Biochemist: The target is a cyanobacterial adenylate kinase, an enzyme that transfers phosphate between adenine nucleotides. Its sequence is: MRLVILGGSGSGKSTQAQRLGRHFDIPQISTGEILREAIANYSELGRHAQPYVARGELVPDEMMIELMRLRLKKLDVVGGWILEGYPRTAFQSEELDFLLETLGQQLDWAIYLQVPQAIMVSRSLGRSLPDDQPEIVQRRVEIFYDRTIPILEYYDRRRRLLTINGDQVPEMVEQTILNLLMSAEC

The starting binder is a nanobody: EVQLVESGGGLVQPGGSLRLSCAASGRTSSIEAMAWFRQAPGQEREFVAGIVWFDGSTLYADSVRGRFTNSRDNSKNTLYLQMNSLRAEDTAVYYCAAFGEDNFQEPTSPYMADYWGQGTLVTVSS

Where does it sit?

Structural biologist: Across several helices and loops. One side of the site, from target Leu35 to Val59, has many hydrophobic side chains; the other includes Ile136, Ile143 and several arginines. The binder's CDR3 loop reaches both, with CDR2 along the first. Numbering is sequential along each chain, not by an antibody scheme. All structures and binding effects here are computed, and none has been tested experimentally.

Biochemist: Start in the binder's CDR3. Is binding better after tyrosine 115 to phenylalanine?

Structural biologist: Not better; it's predicted to be essentially unchanged. Neither ring makes a lasting contact with the target, so the hydroxyl seems dispensable. The starting sequence remains the working design.

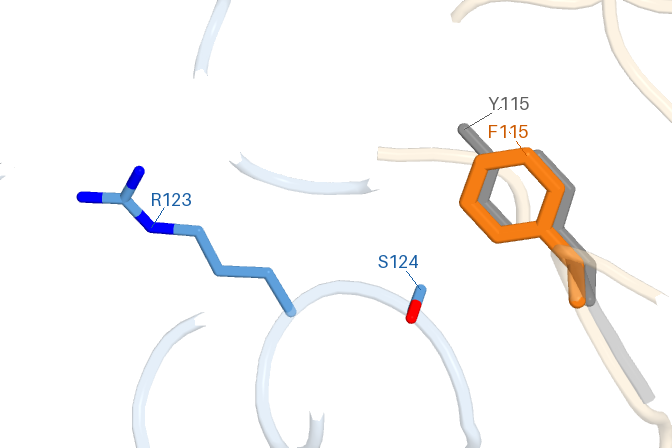
Tyrosine 115 to phenylalanine near target Arg123 and Ser124, with the old side chain gray, the new one orange and target residues blue. In every panel, a dashed line is a polar contact in that particular model; the text goes by what most predictions agree on, which may be fewer bonds.

Biochemist: Does asparagine 103 to glycine, with aspartate 114 to glutamate, both in CDR3, reduce affinity?

Structural biologist: No, it raises the predicted affinity. Binder Asn103 only grazes target Arg140, and glycine loses even that. Binder Asp114 hydrogen-bonds to target Ser9 and forms a salt bridge with Arg140, whereas the longer glutamate simply lies against Arg140. Binder Glu101 also gains contact with target Gly85. Glycine's flexibility might let the loop settle, but I can't separate the substitutions. Both enter the working design.

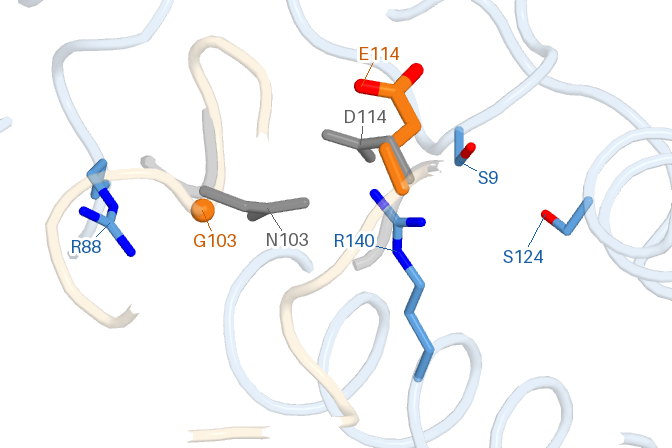
Asparagine 103 to glycine and aspartate 114 to glutamate, with target Ser9, Arg88, Ser124 and Arg140.

Biochemist: What follows from arginine 27 to lysine in CDR1, plus tyrosine 111 to leucine in CDR3?

Structural biologist: None, or next to no change in predicted binding. Lysine hydrogen-bonds to target Thr15, where arginine had no regular partner. Leucine keeps tyrosine's contacts with target Ile136, Arg139 and Ile143 and adds a backbone hydrogen bond to Arg140. Losses elsewhere, including binder Glu101's contact with target Gly85, may offset that. Neither is kept.

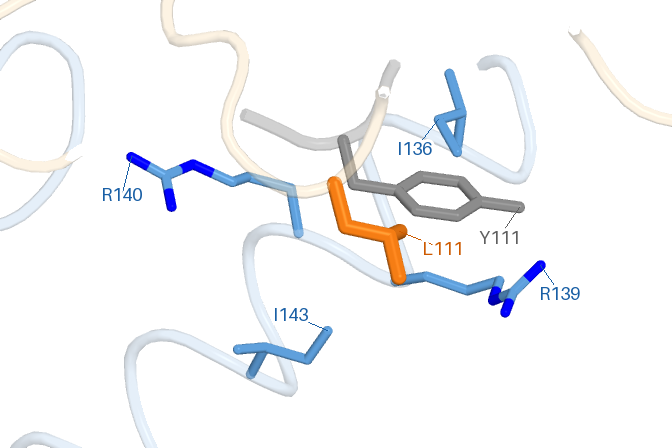
Tyrosine 111 to leucine, with target Ile136, Arg139, Arg140 and Ile143.

Biochemist: Does alanine 113 to valine, in CDR3, enhance binding?

Structural biologist: No, modelled binding is much the same. Both residues hydrogen-bond to target Arg140 through their backbone, and valine's extra carbons find no partner. Alanine stays.

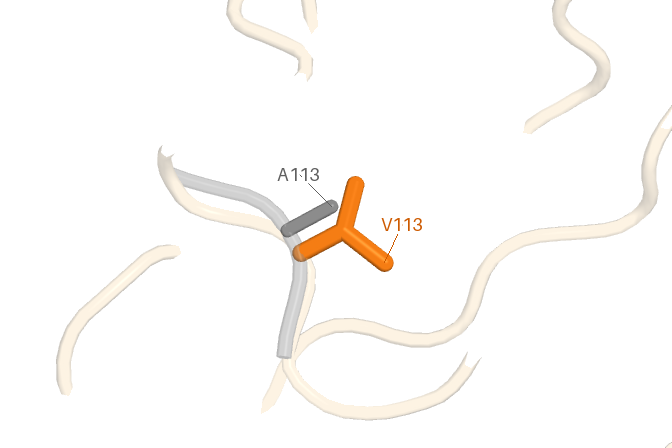
Alanine 113 to valine, with no target residue near enough to be drawn.

Biochemist: Is aspartate 55 to alanine, in the binder's CDR2, favourable or unfavourable?

Structural biologist: Favourable, the prediction says. Aspartate hydrogen-bonds to target Gln50. Alanine reaches Gln50 through its backbone instead and nestles against Val53 and Ala54 on that helix. Binder Phe54 now touches Val53 too, although binder Ser57 lets go of the helix. I infer that a methyl suits this nonpolar patch better than a carboxylate, which is costly to strip of water. Alanine joins the working design.

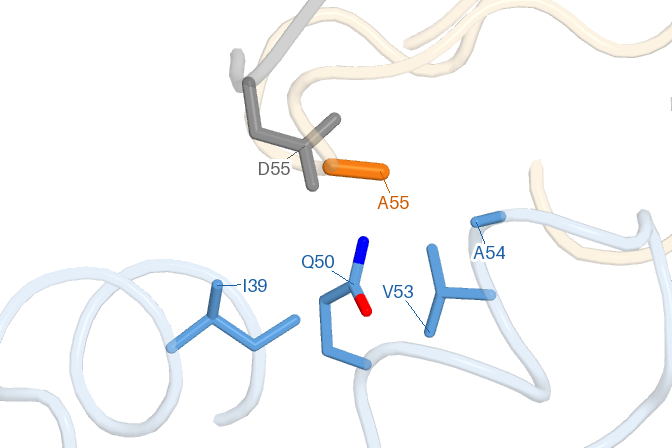
Aspartate 55 to alanine, with target Ile39, Gln50, Val53 and Ala54.

Biochemist: Would leucine 59 to isoleucine in CDR2, with tyrosine 111 to phenylalanine, bind weaker or stronger than the working design?

Structural biologist: Probably neither; they're predicted to be roughly equal. Isoleucine keeps leucine's contact with target Arg55 and adds Ala54. Phenylalanine covers target Ile136, Arg139 and Ile143 as tyrosine does, suggesting that this patch needs hydrophobic surface rather than a hydroxyl. Neither is carried forward.

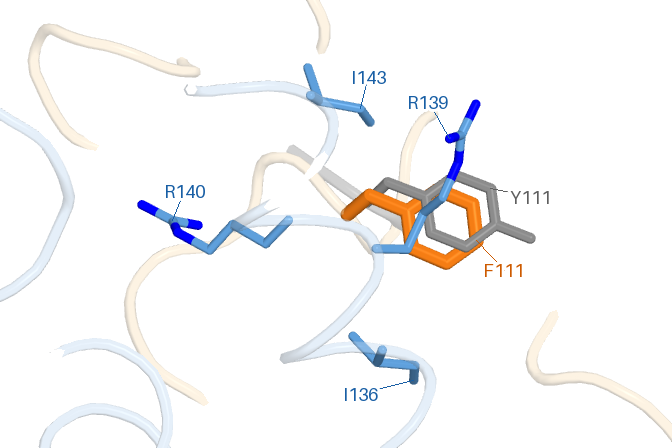
Tyrosine 111 to phenylalanine, with target Ile136, Arg139, Arg140 and Ile143.

Biochemist: Is binding better after reverting glutamate 114 to aspartate?

Structural biologist: Not better; about level in the prediction. In the current model, glutamate hydrogen-bonds to target Ser9 and pairs with Arg127, while aspartate pairs with Arg140. Either acid finds an arginine. That hints that binder Gly103 supplied the earlier gain, though the background now also includes binder Ala55. Glutamate stays.

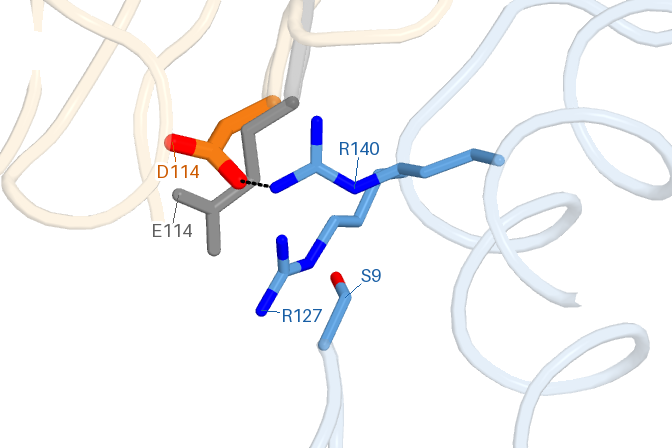
Glutamate 114 to aspartate, with target Ser9, Arg127 and Arg140.

Biochemist: Does phenylalanine 104 to tryptophan, with tyrosine 115 to aspartate, both in CDR3, reduce affinity?

Structural biologist: Yes, predicted affinity drops sharply. Tryptophan keeps phenylalanine's contacts with target Gly32 and Leu35 and extends to Val53. Aspartate forms a salt bridge with target Arg127, which tyrosine now rests against. But binder Phe54 loses target Ile39, and binder Ala55 loses target Gln50 and Val53. The larger ring may crowd CDR2, though either substitution could be responsible. Both are dropped.

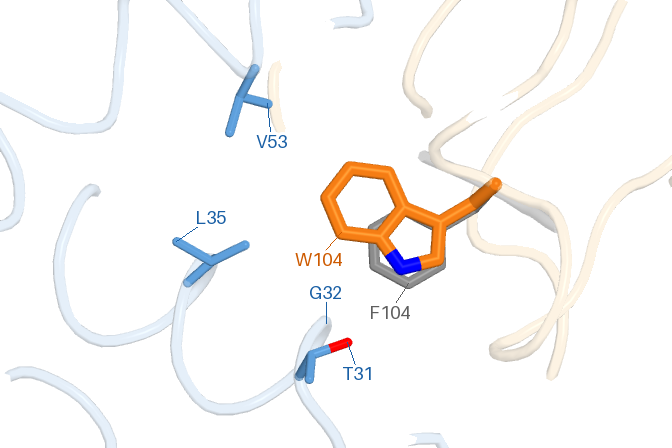
Phenylalanine 104 to tryptophan, with target Thr31, Gly32, Leu35 and Val53.

Biochemist: A verdict on the CDR3 mutant combining glutamine 105 to phenylalanine and tyrosine 111 to tryptophan?

Structural biologist: Decline, as modelled. Glutamine touches target Leu58 and hydrogen-bonds to the Val59 backbone. Phenylalanine meets Leu58 and Arg88 but cannot make that bond. Tryptophan keeps target Arg139 and Ile143, trading Ile136 for Arg140. The lost hydrogen bond is a plausible cause, but this pair can't establish it. The working design stands.

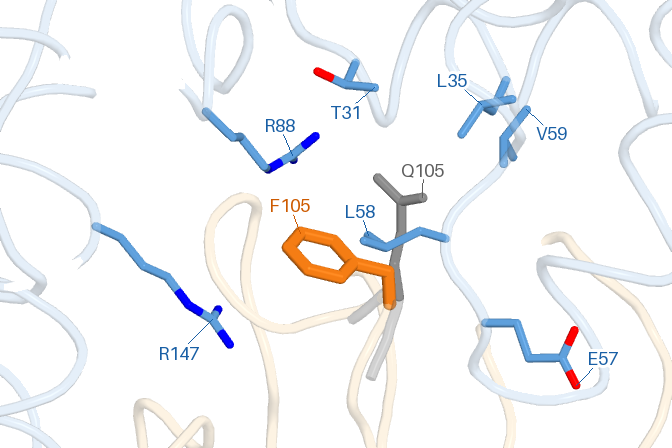
Glutamine 105 to phenylalanine, with target residues including Leu58, Val59 and Arg88.

Biochemist: Does methionine 112 to glutamate, with alanine 113 to aspartate, both in CDR3, enhance binding?

Structural biologist: No, it greatly reduces predicted binding. Methionine only brushes target Ile143 and Arg147; glutamate instead meets Ser9, pairs with Lys13 and makes a backbone hydrogen bond to Arg127. Aspartate loses alanine's backbone bond to target Arg140 and merely skims Arg127. The whole binder sits differently, and its Phe54 leaves target Leu35 and Val53. Even on this basic surface, a new salt bridge apparently can't compensate for a disrupted fit. Neither is kept.

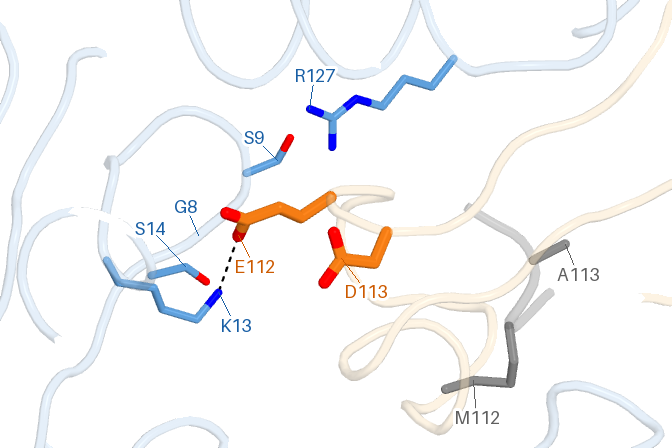
Methionine 112 to glutamate and alanine 113 to aspartate near target Ser9, Lys13 and Arg127, with the old binder overlaid on the new pose.

Biochemist: Is leucine 59 to isoleucine favourable or unfavourable on its own?

Structural biologist: Neither; the prediction looks neutral. Isoleucine again adds target Ala54 to the Arg55 contact, to no evident benefit. These similarly sized side chains seem interchangeable here, and leucine stays.

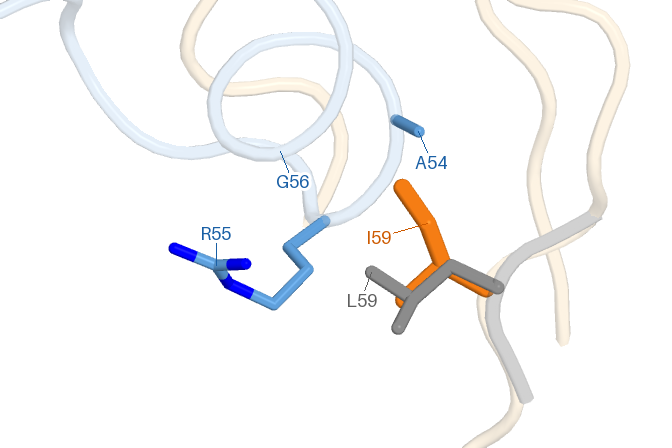
Leucine 59 to isoleucine, with target Ala54, Arg55 and Gly56.

Biochemist: Would leucine 59 to tryptophan bind weaker or stronger than the working design?

Structural biologist: Weaker, by the prediction. Tryptophan keeps target Arg55 and adds Gly56, but binder Ala55 loses target Gln50 and Val53, and binder Phe54 loses target Ile39. Since isoleucine is tolerated, I suspect the extra bulk displaces the rest of CDR2. Leucine is retained.

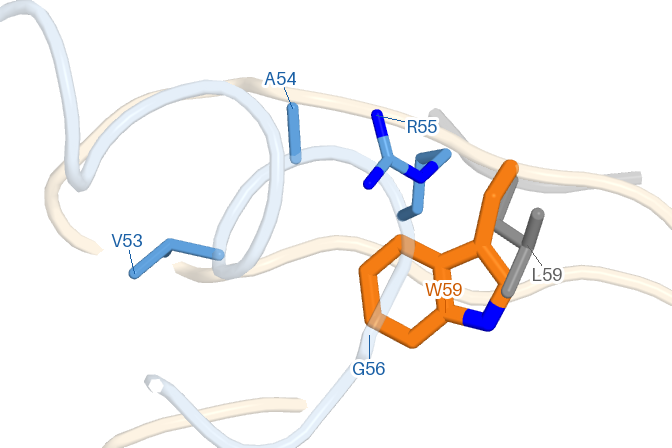
Leucine 59 to tryptophan, with target Val53, Ala54, Arg55 and Gly56.

Biochemist: Is binding better after glutamine 105 to leucine?

Structural biologist: No, it's predicted to be worse. Leucine makes only glancing contacts with target residues such as Leu35, Val53 and Leu58, and glutamine's hydrogen bond to the target's Val59 backbone is gone. Phenylalanine loses that bond too, so this position seems to need a polar tip despite its hydrophobic neighbours. Glutamine stays.

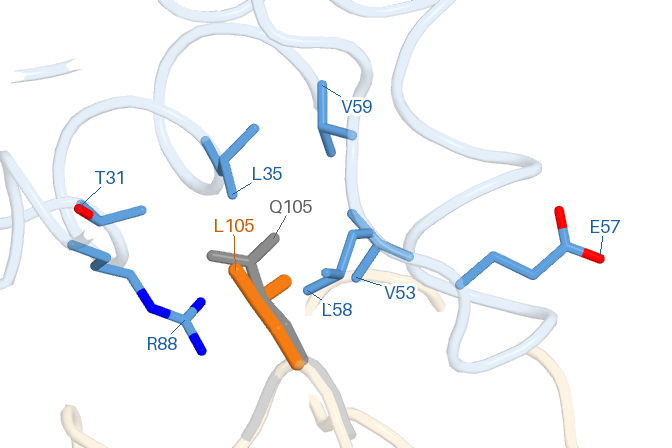
Glutamine 105 to leucine, with target residues including Leu35, Val53, Leu58 and Val59.

Biochemist: Does tyrosine 115 to valine reduce affinity?

Structural biologist: No, it leaves predicted affinity about where it is. Valine gives up tyrosine's contact with target Arg127, which therefore seems to contribute little. That makes the tryptophan at binder position 104 more suspect in the earlier pair, without clearing the charged aspartate. Tyrosine remains.

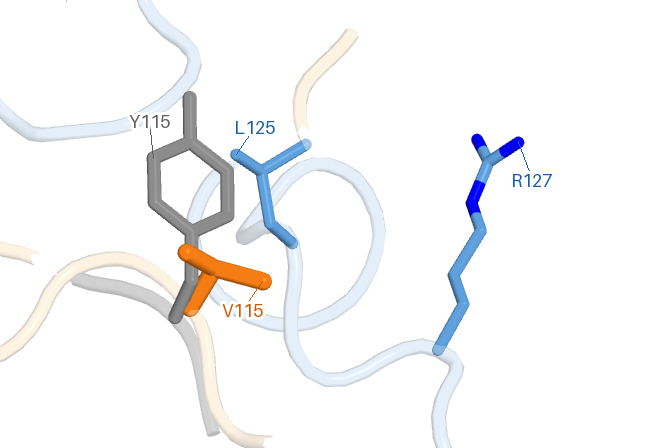
Tyrosine 115 to valine, with target Leu125 and Arg127.

Biochemist: And a verdict on proline 107 to phenylalanine, in CDR3?

Structural biologist: Improvement, as computed. Proline touches only target Gly56, whereas phenylalanine spreads over Ala54, Arg55 and Gly56, where the helix turns into a loop. Binder Gln105 also gains contact with target Leu35 and a backbone-to-backbone hydrogen bond with Glu57. The ring probably buries more surface, and removing proline's constraint may help the loop seat. It goes into the working design.

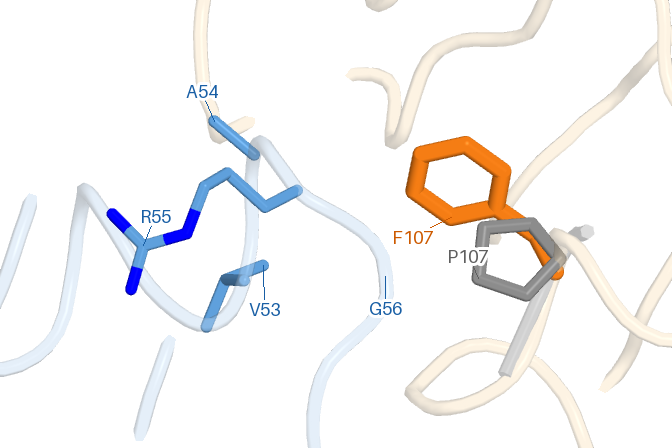
Proline 107 to phenylalanine, with target Val53, Ala54, Arg55 and Gly56.

Biochemist: Does glutamate 32 to proline, in the binder's CDR1, enhance binding?

Structural biologist: No, predicted binding is practically unaltered. Glutamate's salt bridge with target Arg36 disappears, and proline puts nothing in its place. Ion pairs open to water often contribute little, which may be the case here. Glutamate stays.

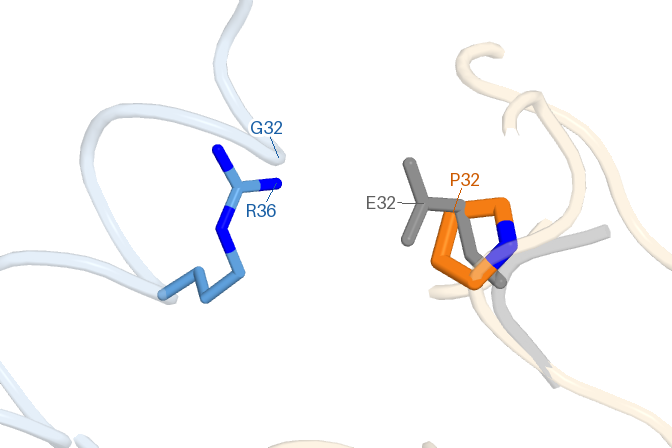
Glutamate 32 to proline, with target Gly32 and Arg36.

Biochemist: Is phenylalanine 104 to arginine, with glutamate 106 to isoleucine, both in CDR3, favourable or unfavourable?

Structural biologist: Strongly unfavourable in the prediction. The mutant has no reliable modelled placement, so I can't describe new contacts. It removes the ring lying against target Gly32 and Leu35, and the acid that touches target Leu58 and pairs with Arg147. Adding positive charge and removing negative charge plausibly suits this basic site poorly, but I can't apportion the effect. Neither is kept.

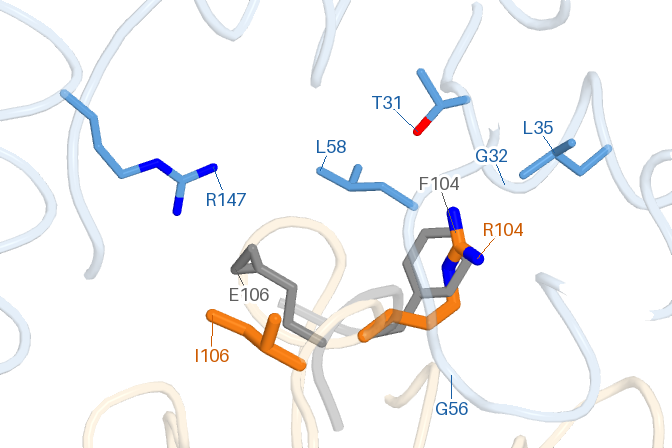
Phenylalanine 104 to arginine and glutamate 106 to isoleucine, with target residues including Gly32, Leu35, Leu58 and Arg147.

Biochemist: Which design comes out best overall?

Structural biologist: The one carrying aspartate 55 to alanine, asparagine 103 to glycine, proline 107 to phenylalanine and aspartate 114 to glutamate. It is predicted to bind far better than the starting nanobody, with a confidently modelled interface. Its sequence is: EVQLVESGGGLVQPGGSLRLSCAASGRTSSIEAMAWFRQAPGQEREFVAGIVWFAGSTLYADSVRGRFTNSRDNSKNTLYLQMNSLRAEDTAVYYCAAFGEDGFQEFTSPYMAEYWGQGTLVTVSS

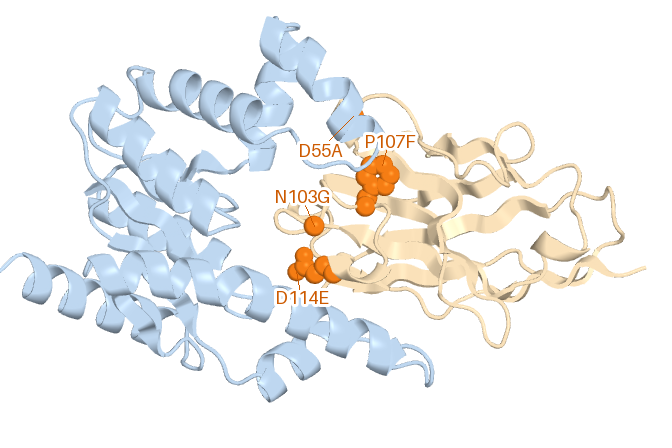
The final complex, with the target pale blue, the binder pale orange and side chains that differ from the start as orange spheres.

Biochemist: So what does this target want from a binder?

Structural biologist: The predictions favour close nonpolar cover of the target's surface from Leu35 to Gly56. On the binder, that means a small side chain at 55, a medium aliphatic one at 59, and phenylalanines at 54, 104 and 107. Binder Gln105 supplies a polar tip for the target's Val59 backbone, and Gly103 may give the loop useful freedom. Opposite target Ile136 and Ile143, binder position 111 appears to accept tyrosine, phenylalanine or leucine.

The binder's acids complete the interface: Glu101 near target Thr31, Asp102 with target Lys13, Glu106 with target Arg147, and either acid at 114 near target Arg140. Of these, only 114 is varied alone. Binder Tyr115's contact and Glu32's salt bridge look dispensable.

The models argue against tryptophan at binder position 59 and a nonpolar replacement at 105. From paired substitutions, they also caution against enlarging or charging 104, removing the acid at 106, and putting acids at 112 and 113. Added contacts seem to pay only when the existing fit survives.